Mutations of a minibinder against a Bacillales macro domain protein

The target was a macro domain-containing protein from Bacillales, and the sequence used may represent one domain of it. The site comprised an exposed strand and the helices and loops on either side.

Target sequence: MIKTVDGNILEASEDIICHQVNCKGVMGAGLAKQIKSKYPNVHKEYKQLCTEHGDDLLSSVQLITTNDGKTIANLFAQTGYGRTRKQTDYDALRSCFQHLKDTVTQSPEEKNQTSIAIPYGIGCGLAGGDWTIVEDMIEEVLSDCEVTVYRFR

Starting minibinder, 93 residues: QDKSGNYPFFISIPVPDDPELQKELEEAREKIKKEKLSGDELIDLLSPLFEKIKAKGKNSNNYITFEIPKDAFESSEPFRNFIRQMEQYPAKQ

In the starting design, the binder's first strand paired with target residues V61 to T65. The target helix bearing N41, E45, L49 and E52 lay on one side, and the helix bearing H99, D102 and T103 on the other. All structures and binding outcomes described here were computed predictions, not measurements. Each step mutated the best design so far, called the parent, and was compared with it.

1. P8->T replaced a binder loop proline whose backbone hydrogen-bonded to target S60. Introducing it left the predicted affinity about unchanged, and the parent was kept. T8 formed a backbone hydrogen bond with target V61 instead, and binder Y7 and E87 each lost a contact. Exchanging one backbone bond for another apparently mattered little.

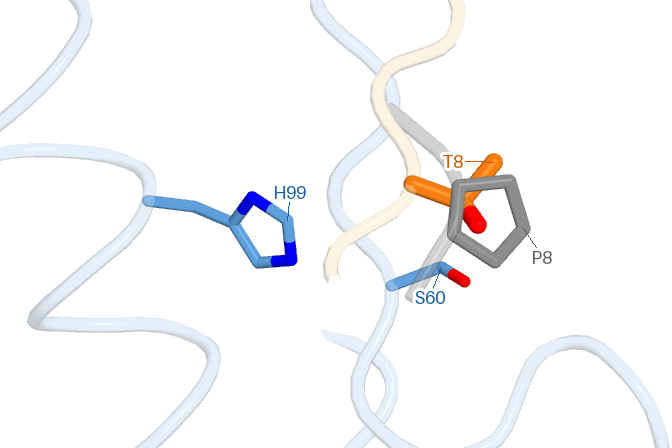
P8->T near target S60 and H99, with the old side chain in gray, the new one in orange and target residues in blue. Each close-up shows one of several predicted models, with close polar atoms joined by dashes; the text follows the consensus of the predictions, so the two can differ.

2. F10->Y and S12->I altered the first strand, where both residues paired with the target backbone. F10 also lay against target L49, H53, L57, S60 and Q62, while S12 hydrogen-bonded to Q62 and touched I64. This form was predicted to perform far worse than the parent and was dropped. No reliable bound arrangement emerged. An added hydroxyl or a bulky branched side chain may have crowded the paired strands, but the two effects were not separated.

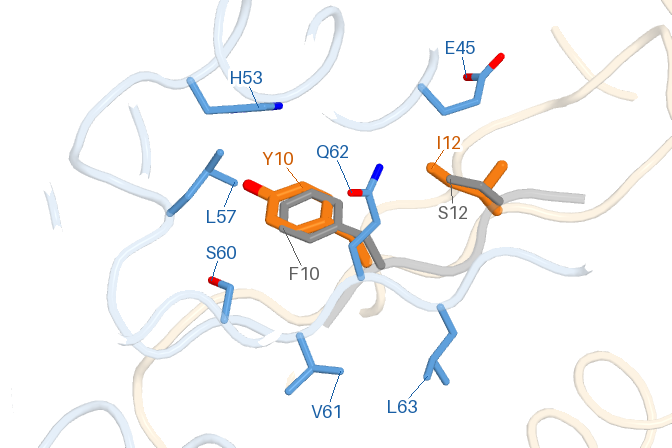
F10->Y and S12->I with target E45, H53, L57 and S60 to L63.

3. P14->L replaced a first-strand proline resting on target T65. Y63->W replaced a second-strand tyrosine that contacted target N41, E45 and I64 and hydrogen-bonded to the T65 backbone. Taken together, they appeared to disfavor modelled binding and were not retained. W63 kept the tyrosine's contacts and L14 reached target T66 and N67, but binder N61, R84 and E87 lost hydrogen bonds. The larger side chains may have shifted the binder on the site.

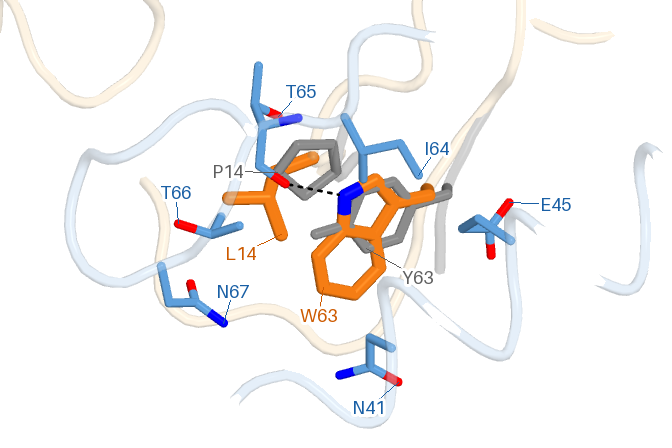
Y63->W and P14->L with target N41, E45 and I64 to N67.

4. N6->K changed a binder loop residue with no persistent target contact. In comparison to the parent, the mutant showed a gain in predicted affinity and became the new parent. K6 made no lasting contact either. Binder Y89 and P90 engaged target T65 and T66, while binder P8, P14 and E87 lost contacts. A positive charge might suit this acidic target, but the contacts did not explain the gain.

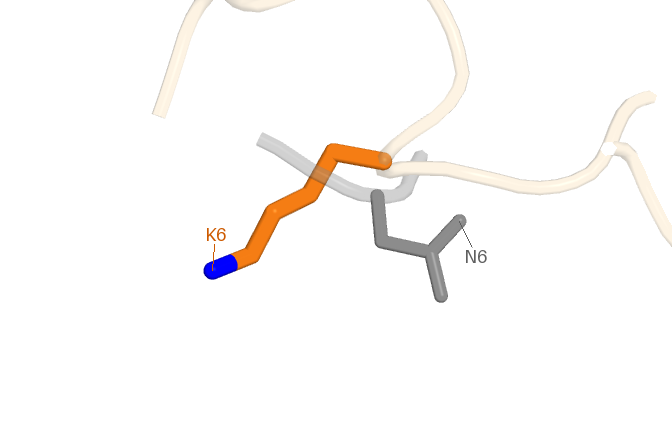
N6->K, with no target residue near enough to be drawn.

5. R29->K, in the first helix, replaced an arginine salt-bridged to target E52, and K70->Y, in the third, replaced a lysine with no stable partner. Predicted binding was preserved, and the parent stayed. K29 did not maintain the salt bridge, whereas Y70 lay against target H99 and D102 and hydrogen-bonded to the latter. The loss and gain may have cancelled, or both may have been minor.

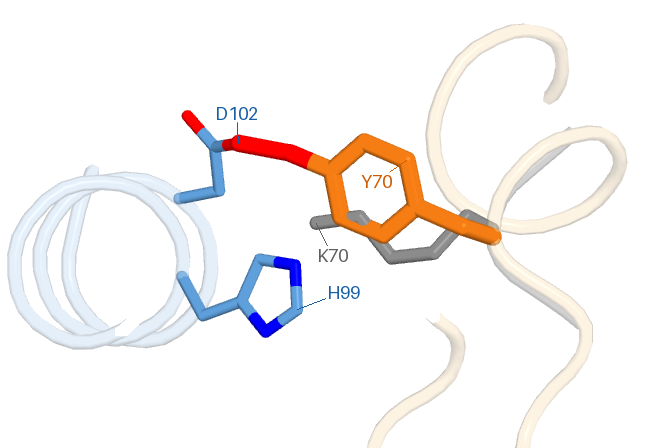
K70->Y with target H99 and D102.

6. S12->E replaced the strand serine bonded to target Q62, and N61->Q lengthened a loop residue hydrogen-bonded to target N41 and K44. The computed binding outlook was negative, and the pair was discarded. E12 kept the strand pairing and the Q62 bond but placed its carboxylate beside target E45, while Q61 lost the N41 bond. Charge repulsion and the missing bond were both plausible causes.

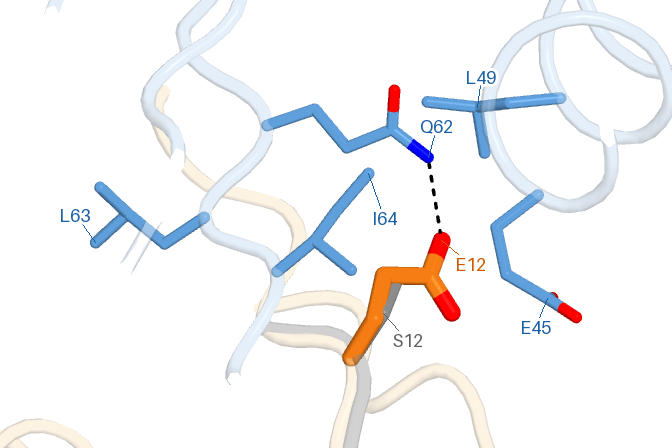
S12->E with target E45, L49 and Q62 to I64.

7. F73->L replaced a third-helix phenylalanine lying against target D102. Introducing it left the expected affinity essentially unchanged, so the parent was retained. L73 only grazed target T103, suggesting that the ring's contact contributed little in this parent.

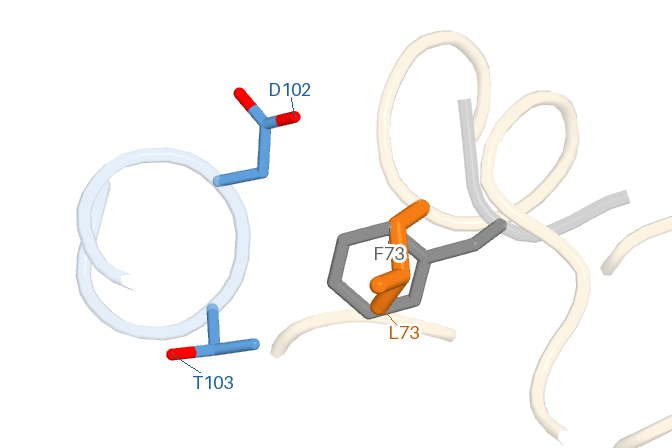
F73->L with target D102 and T103.

8. P14->H changed a strand residue that now only brushed target T65 and N67, and K33->Y removed a first-helix lysine salt-bridged to target E52. Against the target, this form performed worse than the parent in the prediction and was set aside. H14 remained as peripheral as the proline, and Y33 found no consistent partner. Loss of the charge pair was a possible cause, although neither mutation was tested alone.

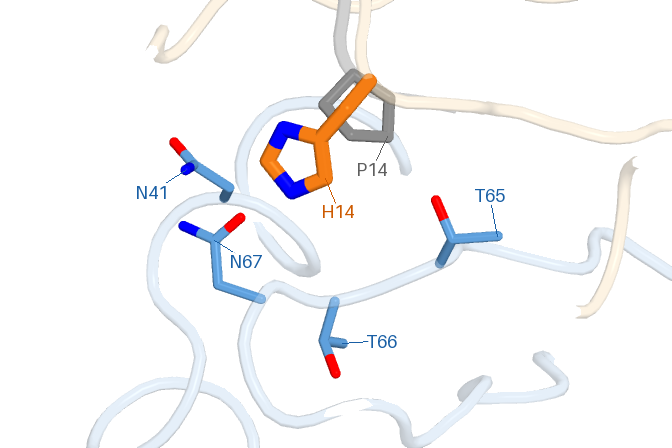
P14->H with target N41, T65, T66 and N67.

9. F10->Y was combined with Y63->E, altering both the ring beside target L49, H53 and L57 and the ring beside target N41, E45 and I64. Together they appeared to disfavor predicted binding strongly, and the parent stood. The binder could not be placed with confidence. Step 2 had shared F10->Y and the same result, casting suspicion on the added hydroxyl without isolating it.

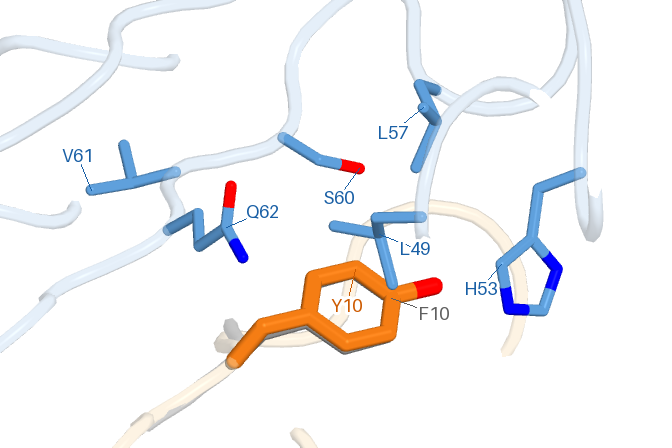
F10->Y with target L49, H53, L57 and S60 to Q62.

10. D2->S changed a loop residue in marginal contact with target S95. T65->K changed the binder's own T65, a second-strand residue at the fringe of target E45, L49 and Q62. Relative to the parent, the mutant showed a loss of computed affinity and was not kept. S2 had no regular contact, while K65 touched target L49 and formed a salt bridge with E52. Binder N61, however, lost its bonds to target N41 and K44, which may have outweighed the new charge pair.

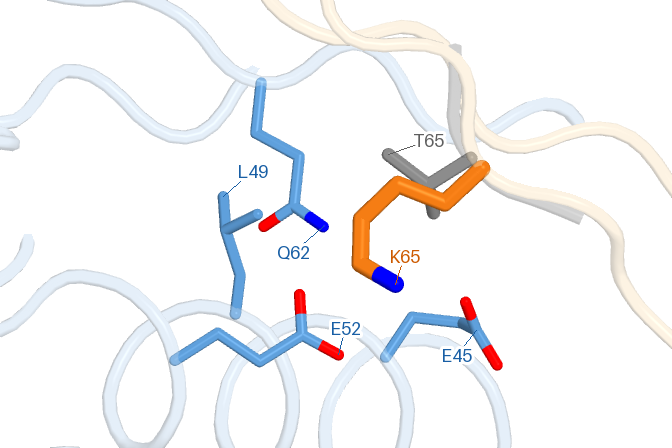
Binder T65->K with target E45, L49, E52 and Q62.

11. F9->W enlarged a first-strand residue resting on target V61. E87->I replaced a fourth-helix glutamate that touched target L63 and made a backbone hydrogen bond to T71. Predicted binding was enhanced, and both mutations were carried forward. W9 reached target H99 and D102, hydrogen-bonding to the H99 backbone and to T103. I87 kept the T71 bond, and binder I11 settled against target L63. The indole's reach or the removal of a charge beside that leucine could have been responsible.

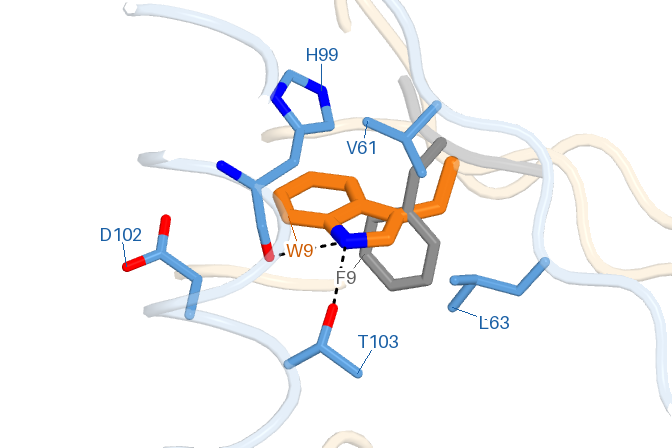
F9->W with target V61, L63, H99, D102 and T103.

12. F73->R replaced the ring on target D102 and T103. R84->I replaced a fourth-helix arginine that hydrogen-bonded to the target backbone at T103 and T105 and formed a salt bridge with E110. The predicted outlook for binding was negative, and the parent was kept. R73 made no sustained contact, and I84 touched target T103 and T114 without the polar bonds. Since position 73 had tolerated leucine, losing R84 seemed the likelier cause.

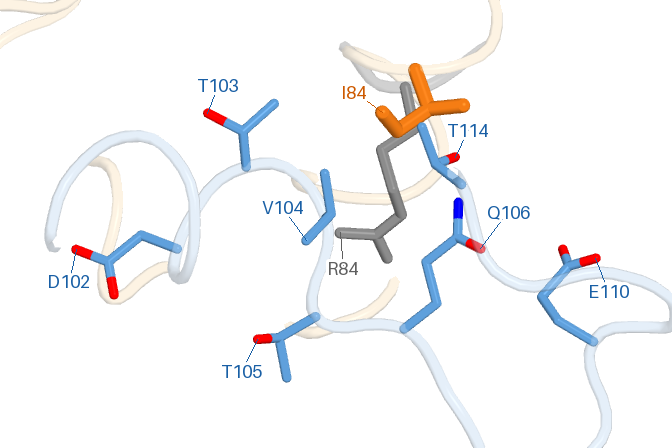
R84->I with target D102 to Q106, E110 and T114.

13. Y7->N changed a loop residue that touched target S59 and made a backbone hydrogen bond to H99, and I11->F enlarged a strand residue lying on target L63. Introducing both left the modelled affinity about the same, and neither was adopted. The new residues reproduced the old contacts, suggesting some latitude in side-chain size at these positions.

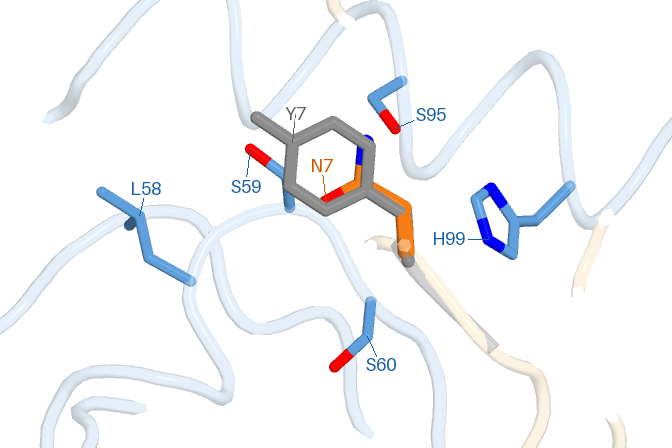
Y7->N with target L58, S59, S60, S95 and H99.

14. W9->L removed the indole contacting target H99, D102 and T103, and E77->G removed a fourth-helix carboxylate close to target E110. This form was predicted to perform better than the parent and replaced it. L9 lay against target V61 and L63, binder P8 paired with the V61 backbone, and G77 had no lasting contact. Binder E74 also no longer sat near target D102. Reduced repulsion and an aliphatic fit on the strand may both have contributed.

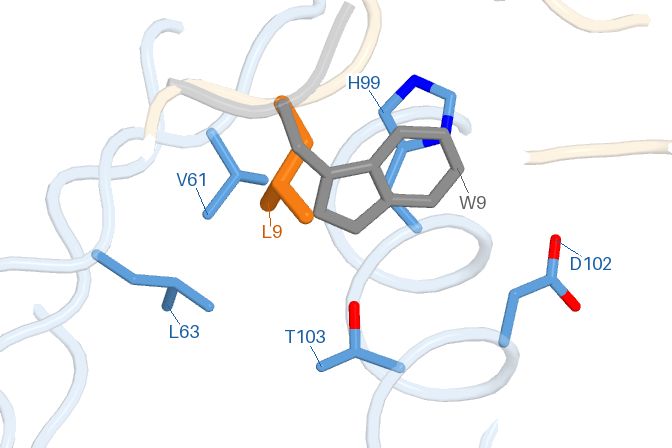
W9->L with target V61, L63, H99, D102 and T103.

15. L9->F restored the original ring over target V61 and L63, and S12->G removed the side chain that bonded to target Q62 and touched I64. As a pair, they appeared to disfavor computed binding strongly and were rejected. F9 added contacts with target H99 and T103, whereas G12 retained only the backbone pairing. Earlier parents had carried F9, so glycine was the likelier cause, through lost contacts and a more flexible strand.

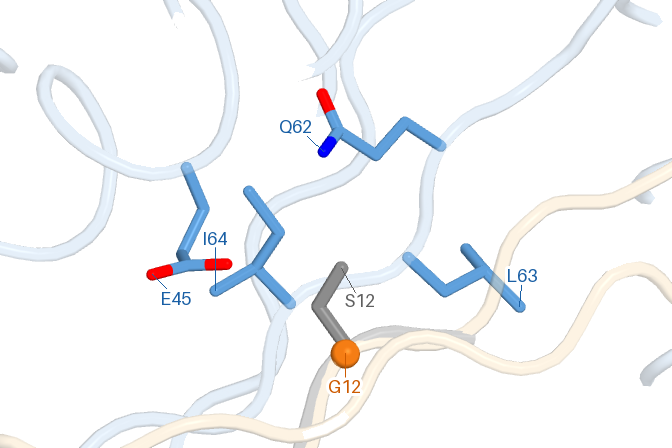
S12->G with target E45, Q62, L63 and I64.

16. R29->K again replaced the arginine paired with target E52, this time alongside Y63->K, which removed the ring on target N41, E45 and I64. Compared with the parent, this binder showed a large loss of predicted affinity and was dropped. K29 lost the salt bridge. K63 still touched target E45 and bonded to the T65 backbone, but no longer covered N41 or I64. R29->K had been tolerated in step 5, which pointed toward the missing ring.

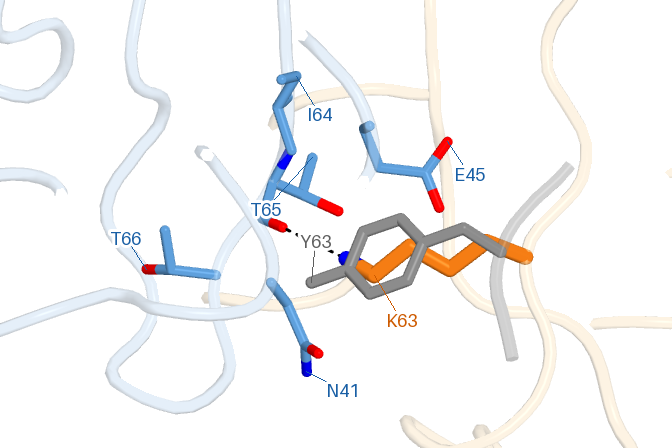
Y63->K with target N41, E45, I64, T65 and T66.

17. L9->I altered the leucine on target V61 and L63, and I87->V shortened the helix residue now resting on target L63 and T65. Modelled binding was preserved, and the parent remained. I9 contacted only L63, while V87 gave up its packing but made backbone hydrogen bonds to target T65 and T71. Both positions seemed to accommodate a similar aliphatic residue.

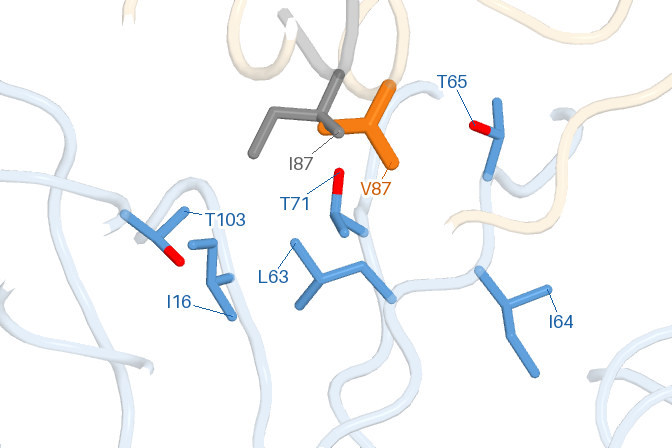
I87->V with target I16, L63 to T65, T71 and T103.

18. Y63->E alone replaced the tyrosine that covered target N41, E45 and I64 and bonded to the T65 backbone. The predicted binding outlook was strongly negative, and the mutation was not kept. E63 touched only target E45, losing the other packing and the hydrogen bond. This isolated the importance of position 63, where a carboxylate probably could neither replace the ring's surface nor donate that bond.

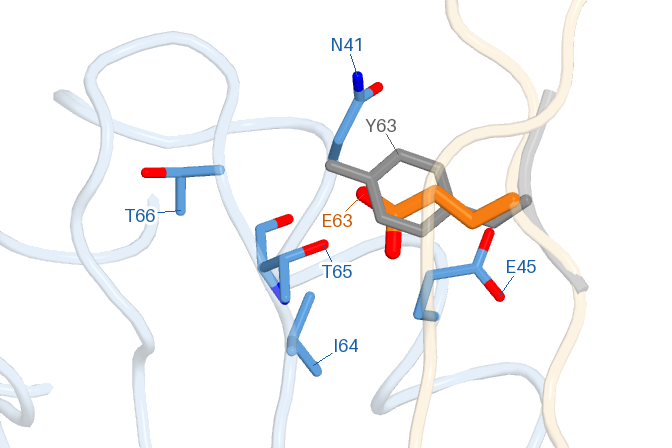
Y63->E with target N41, E45, I64, T65 and T66.

The best design overall came from step 14 and differed from the start by N6->K, F9->L, E77->G and E87->I. Its predicted binding was far better than that of the start, and its interface was modelled with confidence.

Final sequence: QDKSGKYPLFISIPVPDDPELQKELEEAREKIKKEKLSGDELIDLLSPLFEKIKAKGKNSNNYITFEIPKDAFESSGPFRNFIRQMIQYPAKQ

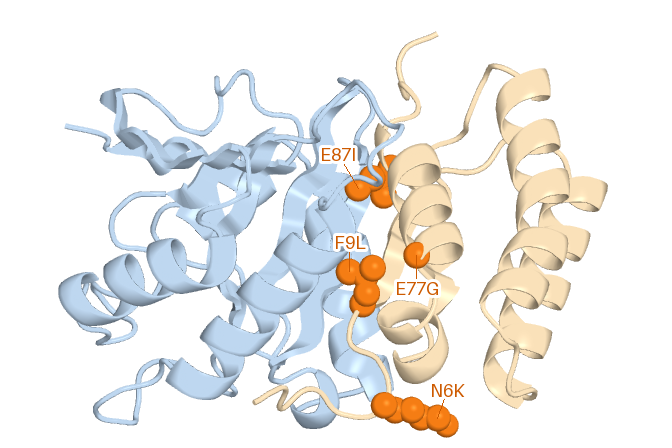
The final complex, with the target in pale blue, the binder in pale orange and side chains that differ from the start as orange spheres.

The predictions favored a binder strand paired with target V61 to T65, carrying phenylalanine at position 10 against target L49, H53 and L57, and a small hydrogen-bonding serine at position 12 beside target Q62. Tyrosine at binder position 63, covering target N41, E45 and I64, had the most direct support. Evidence from paired mutations also favored aliphatic residues at binder positions 9 and 87 around target L63, and arginine at 84 to engage the target backbone and E110. Lysine at binder position 6 helped without a clear contact, while positions 7, 8, 11 and 73 tolerated some change.

The predictions disfavored variants with a charged residue in place of binder Y63, tyrosine at position 10, or glycine or a larger side chain at position 12. They also suggested keeping binder carboxylates away from target E45 and E110, and avoiding new peripheral contacts that came at the expense of existing hydrogen bonds.